The target is a bacterial polymerase nucleotidyl transferase domain-containing protein.

Target sequence: MLNPLAVIERHIAEIRALGARRIGVFGSFARSEAHDESDVDVYVEFEDEKRTYDNFFALHELLEKLLGRSVDLVTDKALTETKARLILPTVRYAAVHP

Starting antibody Fv, numbered sequentially along each chain: VH: EVKLEESGGGLVQPGGSMKLSCAASGFGSRMSIMDWVRQSPEKGLEWVAEIRGEQFGGAIHYAESVKGRFTVSRDDSKSSVYLQMNSLRAEDTGIYYCSGLPMKYWGQGTLVTVSA VL: QVVLTQSPGIMSASPGEKVTITCSASSSVNSMYWFQQKPGTSPKLWIYSTSKLISGVPARFRGSGSGTSYSLTISRMEAEDAATYYCQQRSDDSITFGGGTKLEIK

Predicted complex (target, then binder):
Amino acid sequence: MLNPLAVIERHIAEIRALGARRIGVFGSFARSEAHDESDVDVYVEFEDEKRTYDNFFALHELLEKLLGRSVDLVTDKALTETKARLILPTVRYAAVHP
Amino acid sequence: EVKLEESGGGLVQPGGSMKLSCAASGFGSRMSIMDWVRQSPEKGLEWVAEIRGEQFGGAIHYAESVKGRFTVSRDDSKSSVYLQMNSLRAEDTGIYYCSGLPMKYWGQGTLVTVSA
Amino acid sequence: QVVLTQSPGIMSASPGEKVTITCSASSSVNSMYWFQQKPGTSPKLWIYSTSKLISGVPARFRGSGSGTSYSLTISRMEAEDAATYYCQQRSDDSITFGGGTKLEIK
């Protein structure tokens, strides 16, 4: 039984060390409609100074390791206005405080 | 499944032009950072160009050896990246790879041969 | 631009031997990436952020270093580890590779 948000919350300190200001799950896992082979859709907002491709890559690899499946990692800057209006209300955010 | 497939390589004369295509399937936001890398027996792996998505300001960077001659572009609606190569030289000969996220995913490569 | 010099260019190792491949940078870099390539195949990212293994890379591999001096180590050589290894540095506007180290099994 995979609960991506719970996994992310357990590792939130490590994730924030990579510059994630806010992180959450959307798509099929947020709606409890995921299949066994579903990618995990993850939304992240980086601290401005830490929005680097090294941190983006490291976070992506960490999430795939922790979740044991493919991750589609999306940032706020990657969303068009139309997609942001559709996606952001559906994001289930990880608890920020450990 | 995530896949990259390069196409457009072949034989071309010095001074000629060629356009390479890279079709990305299953990539989603993984097209955030895309690169062209070439390989030859003489030089090994050589980075050619990088194009980033809007989350990194849409930045485009080129290796010094190709500046002014090569243009990288992307069409996110077609999940594709392109490399326009002009004023080709013999030293541009090699296998051209498309890679993504950054350089975790690689295509099979397409051979470019620049010869008289 | 940052020049990466790998040493040795070619080496052989027997099964079970410790292998160390070095990568020297002409100026300080923040991290090093390593790629493995076998003949007839595309390069594979192997180690990222200096010391972190890509998922599926055997635990016998280790990356280390800082500044201008970096290394990839295999604690006990296996036949499947025979390949060419490239180091790479990344900056915002420039990416360079080392010349490669061809590692052969004895």

All structures and binding outcomes here come from computation, not experiment.

## Step 1

Is a variant with VH E to Q at position 50, VH P to L at 102 and VL Y to I at 48 predicted to bind more or less avidly than the starting template? Less avidly, so the template stays.

VH L102 adds target Y53 to proline's contact with F57, and VH Q50 has no steady partner. Framework residue VL Y48 lies against target F57, A58 and E61, whereas isoleucine keeps only F57. That smaller footprint may outweigh the gain.

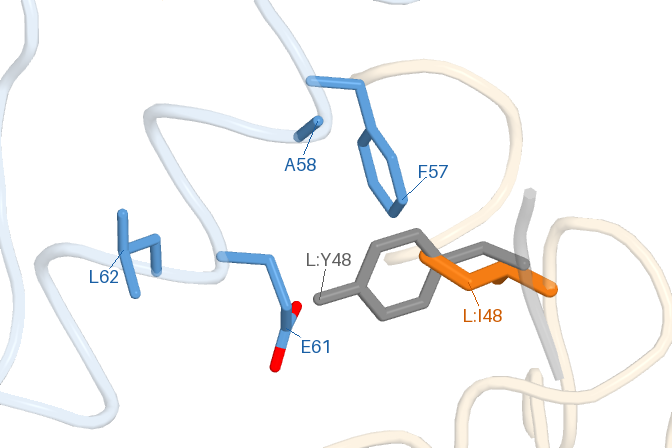
VL Y to I at 48 beside target F57, A58 and E61, with the old side chain gray, the new orange and the target blue. Only one of the repeated predictions is pictured each time, with dashes for its possible hydrogen bonds; a bond that most other predictions lack is treated as absent in the text.

## Step 2

Do VH R to N at position 30, VH R to M at 52 and VL R to Y at 90 leave predicted binding unchanged? No, it goes down.

In the template, VH R30 pairs with target D39 and hydrogen-bonds to the V71 backbone, while the other two arginines rest on target Y53. The variant cannot be placed reliably, so its contacts are unknown.

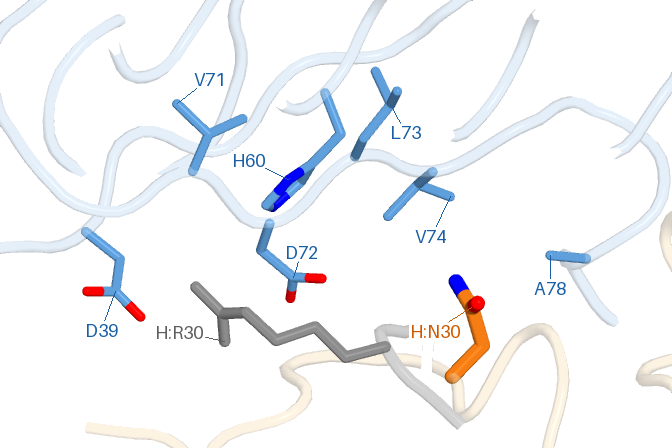
VH R to N at 30, overlaid on the earlier pose near target D39 and V71.

## Step 3

Would you expect VH L to H at position 101 and P to F at 102 to help engage the target? Yes, they should help, and this variant becomes the template.

In CDR-H3, H101 keeps leucine's contact with target H60, adds a hydrogen bond to it and reaches F57. F102 extends from target F57 to Y53 and F56. Rings plausibly suit this aromatic patch, though neither substitution is tested alone. VH R30 also switches from target D39 to E64.

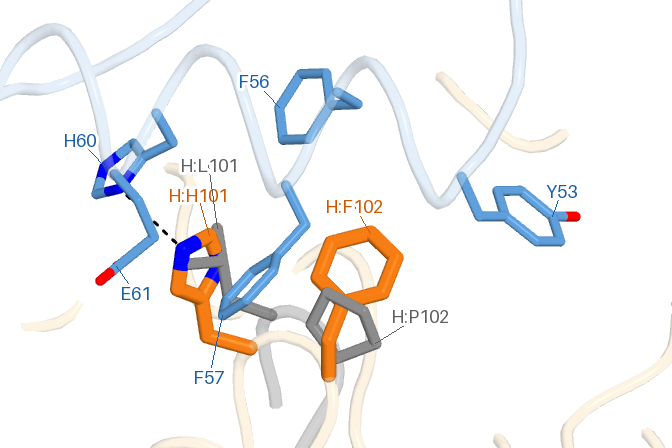
VH L to H at 101 and P to F at 102 beside target Y53, F56, F57 and H60.

## Step 4

Does VH E to R at position 54 make modelled binding more or less avid? About equally avid, so it is not kept.

This CDR-H2 glutamate only grazes target K77, A78 and T80. Arginine settles against A78 and T80, apparently too little to matter alone.

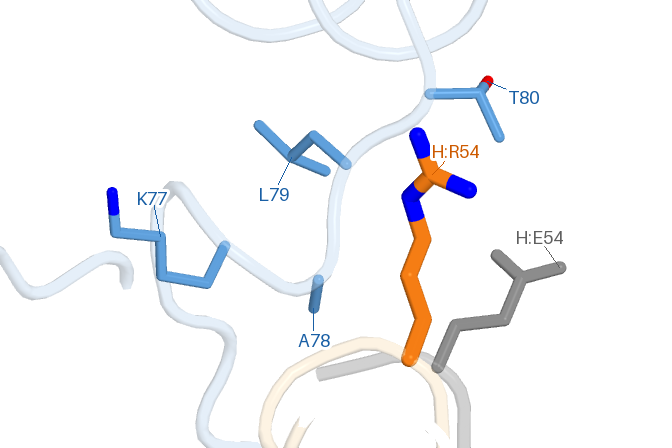
VH E to R at 54 near target K77, A78 and T80.

## Step 5

Do VH G to S at position 53, VH G to D at 58 and VL D to S at 93 leave predicted binding unchanged? Yes, essentially, and the template stays.

None of these loop positions holds a target contact before or after.

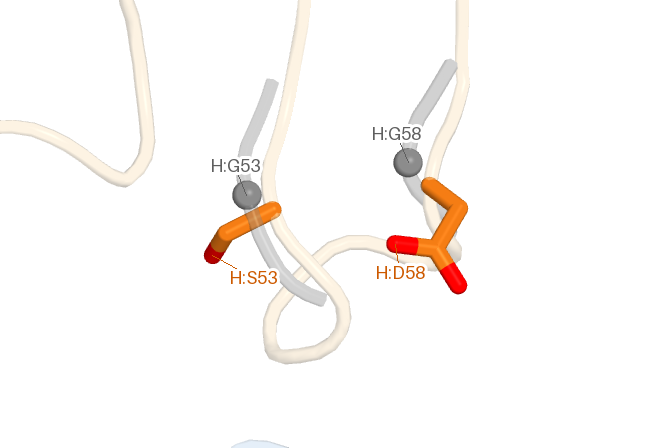
VH G to S at 53 and G to D at 58, with no target residue nearby.

## Step 6

Would you expect VH M to Y at position 31 to help? No, modelled engagement seems unaffected, and it is set aside.

Neither side chain at this CDR-H1 position makes steady contact with the target.

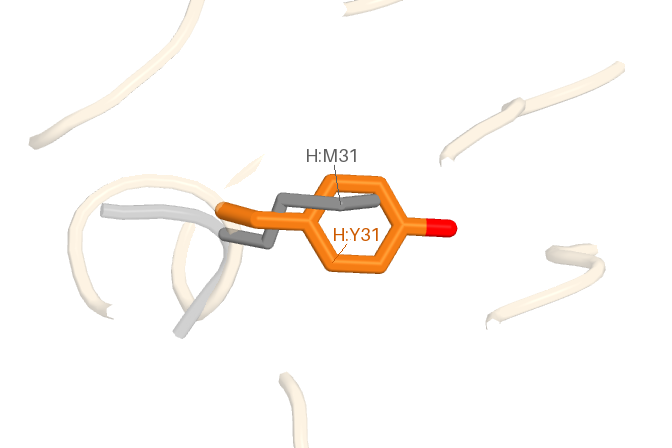
VH M to Y at 31, with no target residue nearby.

## Step 7

With VH S to I at position 29 and Q to H at 55, is predicted binding more or less avid? Less avid.

VH S29 hydrogen-bonds to target D72 and the L73 backbone, and isoleucine loses this hold on the strand. VH H55 still touches target F56 and A78 but lacks glutamine's hydrogen bond to T75. Either polar loss could be responsible.

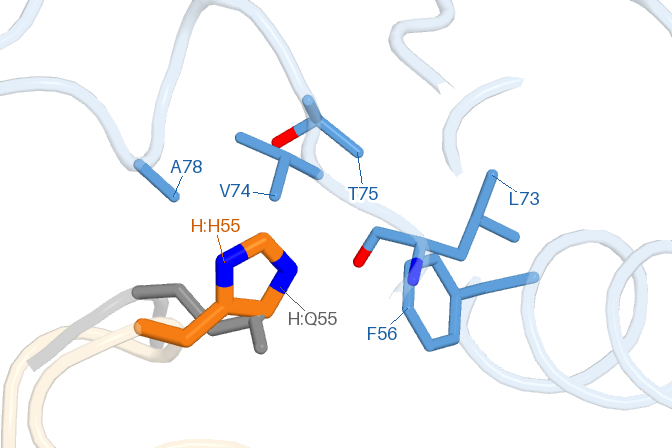
VH Q to H at 55 near target F56, T75 and A78, with the old binder overlaid on the new pose.

## Step 8

Do VH M to Y at position 31, I to L at 33 and E to R at 54 leave predicted binding unchanged? No, it goes up, and all three enter the template.

VH Y31 still has no partner, but VH L33 gains contact with target Y53. VH R54 lies along target A78, L79 and T80, hydrogen-bonding to the L79 backbone. Since Y31 and R54 each did little alone, the gain probably needs L33 or the combination.

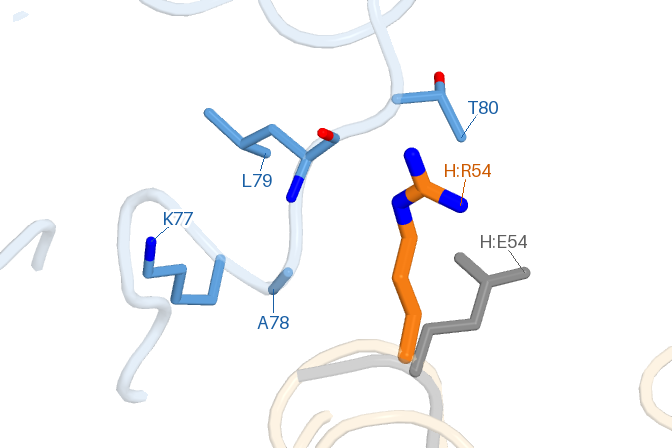
VH E to R at 54 beside target A78, L79 and T80.

## Step 9

Would you expect VH S to L at position 29 and F to L at 56 to help? No, they should hinder engagement.

VH L29 forfeits serine's hydrogen bonds to target D72 and L73, as isoleucine did, suggesting a need for a small polar residue. VH L56 also loses phenylalanine's contacts with target Y53 and F56.

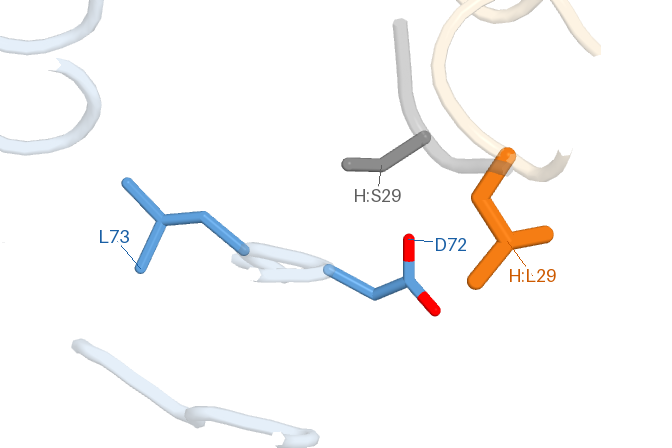
VH S to L at 29 near target D72 and L73.

## Step 10

Is a variant with VH R to D at position 54, VL S to K at 49 and VL R to F at 90 expected to bind more or less avidly? Less avidly.

The short VH D54 loses target A78 through T80, and neighboring VH Q55 loses its hydrogen bonds to T75. VL F90 gives up target Y53. VL K49 gains contact with target D54 and N55, apparently without compensating.

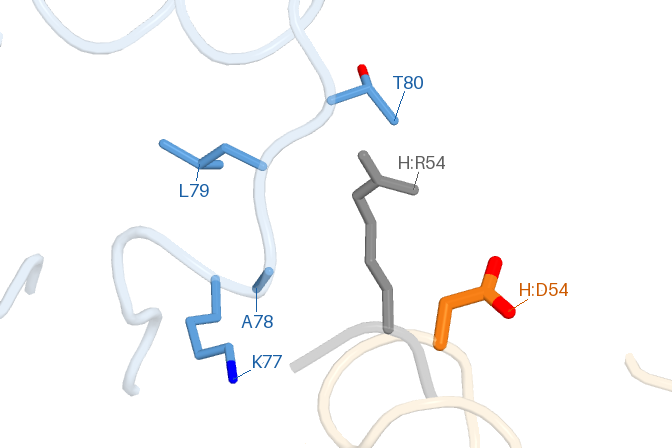
VH R to D at 54 near target A78, L79 and T80.

## Step 11

Do VH R to K at position 52, R to K at 54 and K to A at 104 leave predicted binding unchanged? No, it goes down.

VH K52 keeps the hydrogen bond to target Y53 but no longer lies against it, and VH K54 merely brushes K77 and T80. VH A104 retains target F57 but cannot form lysine's salt bridges to E61 and E64. All three may contribute.

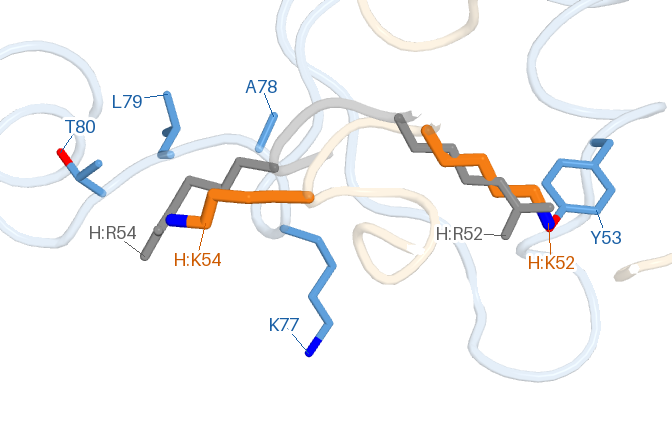
VH R to K at 52 and 54 near target Y53, K77 and T80.

## Step 12

Would you expect VH F to S at position 56, VH F to L at 102 and VL Y to R at 48 to help? No, they should hinder engagement.

Both VH positions lose target F56, and serine hardly reaches Y53. VL R48 trades contact with target A58 and E61 for a salt bridge to D54, which seems insufficient to offset the missing rings.

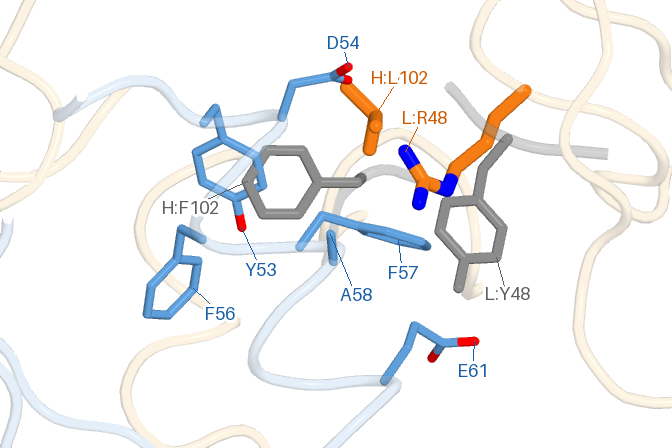
VL Y to R at 48 and VH F to L at 102 near target Y53, D54, F56 and F57.

## Step 13

Does VL D to S at position 92 make modelled binding more or less avid? About equally avid, so the template stays.

Neither residue at this CDR-L3 position holds on to the target.

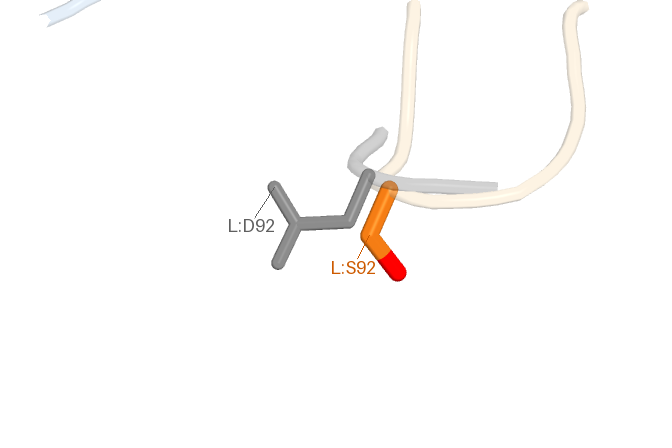
VL D to S at 92, with no target residue nearby.

## Step 14

Does VH Q to K at position 55 leave predicted binding unchanged? No, it drops sharply.

Glutamine touches target F56, T75 and A78 and hydrogen-bonds to both the side chain and backbone of T75. Lysine keeps only A78. The site likely suits a neutral amide, which can both donate and accept hydrogen bonds.

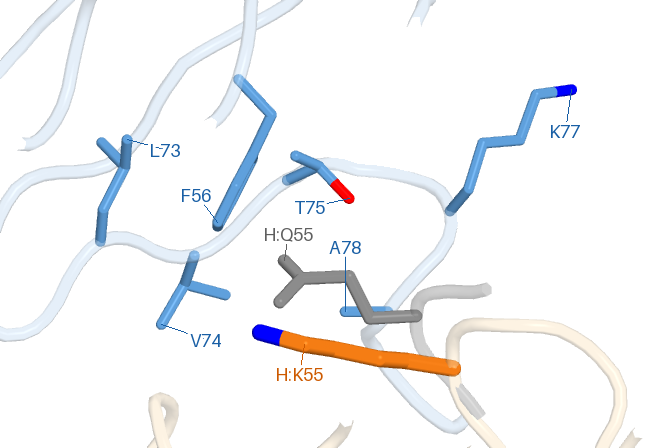
VH Q to K at 55 near target F56, T75 and A78.

## Step 15

Would you expect VL Y to H at position 48 to help? Yes, it should help, and it joins the template.

Histidine keeps target F57 and A58 but releases E61. Nearby, VL S49 now meets target D54 and VL K52 meets A58, although VH K104 loses its salt bridge to E64. A smaller ring may let VL sit closer, but the contacts do not settle this.

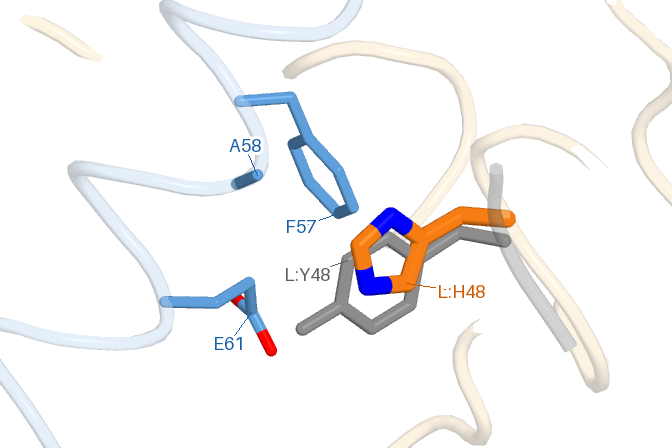
VL Y to H at 48 beside target F57, A58 and E61.

## Step 16

With VH R to V at position 52, Q to H at 55 and K to Y at 104, is predicted binding more or less avid? Far less avid.

VH V52 loses the hydrogen bond to target Y53, and VH Y104 the salt bridge to E61. VH H55 preserves the T75 hydrogen bond this time, so the lost basic residues are likelier causes.

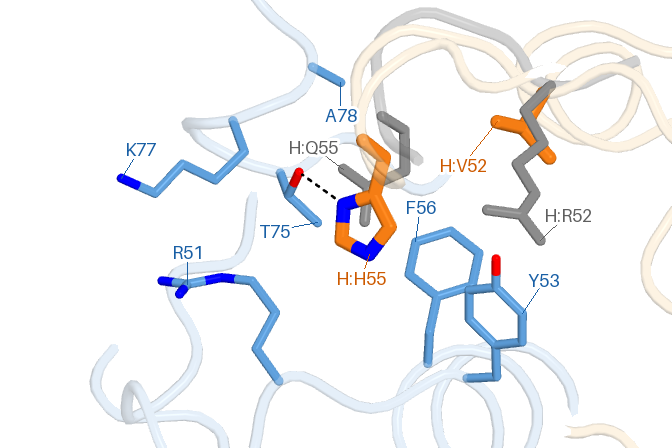
VH Q to H at 55 and R to V at 52 near target Y53, F56 and T75.

## Step 17

Do VH R to Y at position 54, VH K to R at 104 and VL Y to F at 33 leave predicted binding unchanged? No, it falls steeply.

VH Y54 keeps target T80 but loses A78. VH R104, though still positive, misses target E61. VL F33 lacks the hydroxyl that bonds to target D54. Their separate costs are unknown.

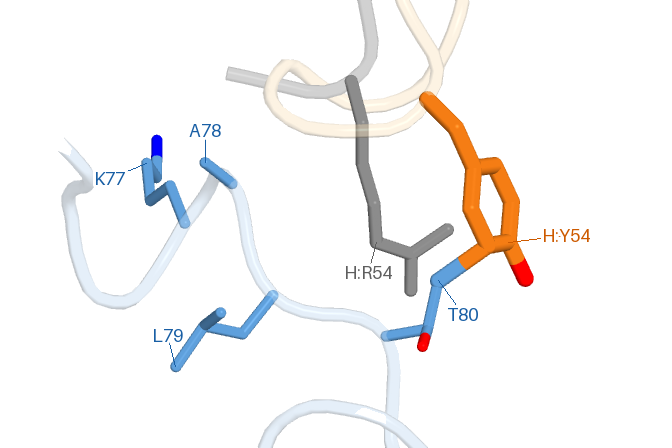
VH R to Y at 54 near target A78 and T80.

## What the predictions favor

The best design is the template from step 15, predicted to bind far better than the start. It carries the substitutions to VH Y31, L33, R54, H101 and F102 and VL H48.

Final sequence: VH: EVKLEESGGGLVQPGGSMKLSCAASGFGSRYSLMDWVRQSPEKGLEWVAEIRGRQFGGAIHYAESVKGRFTVSRDDSKSSVYLQMNSLRAEDTGIYYCSGHFMKYWGQGTLVTVSA VL: QVVLTQSPGIMSASPGEKVTITCSASSSVNSMYWFQQKPGTSPKLWIHSTSKLISGVPARFRGSGSGTSYSLTISRMEAEDAATYYCQQRSDDSITFGGGTKLEIK

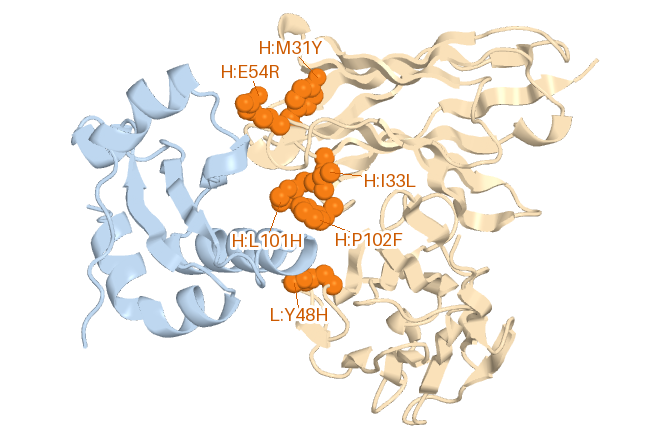
The final complex, with the target pale blue, the binder pale orange and substituted side chains as orange spheres.

The predictions favor rings against target Y53, F56, F57 and H60, supplied by VH F56, H101 and F102, with the compact VL H48 over F57 and A58. Around these, they favor precise polar partners: a small VH S29 at target D72 and L73, the VH Q55 amide at T75, and the VL Y33 hydroxyl at D54. Long basic side chains complete the interface, with VH K104 at target E61, VH R30 at E64, VH R52 and VL R90 at Y53, and VH R54 along A78 and T80.

The clearest thing to avoid is lysine at VH 55. Bulky hydrophobic residues at VH 29, loss of the central rings and replacement of the basic residues also accompany weaker predicted binding, though only in combined substitutions. Changing only positions that do not reach the target offers little.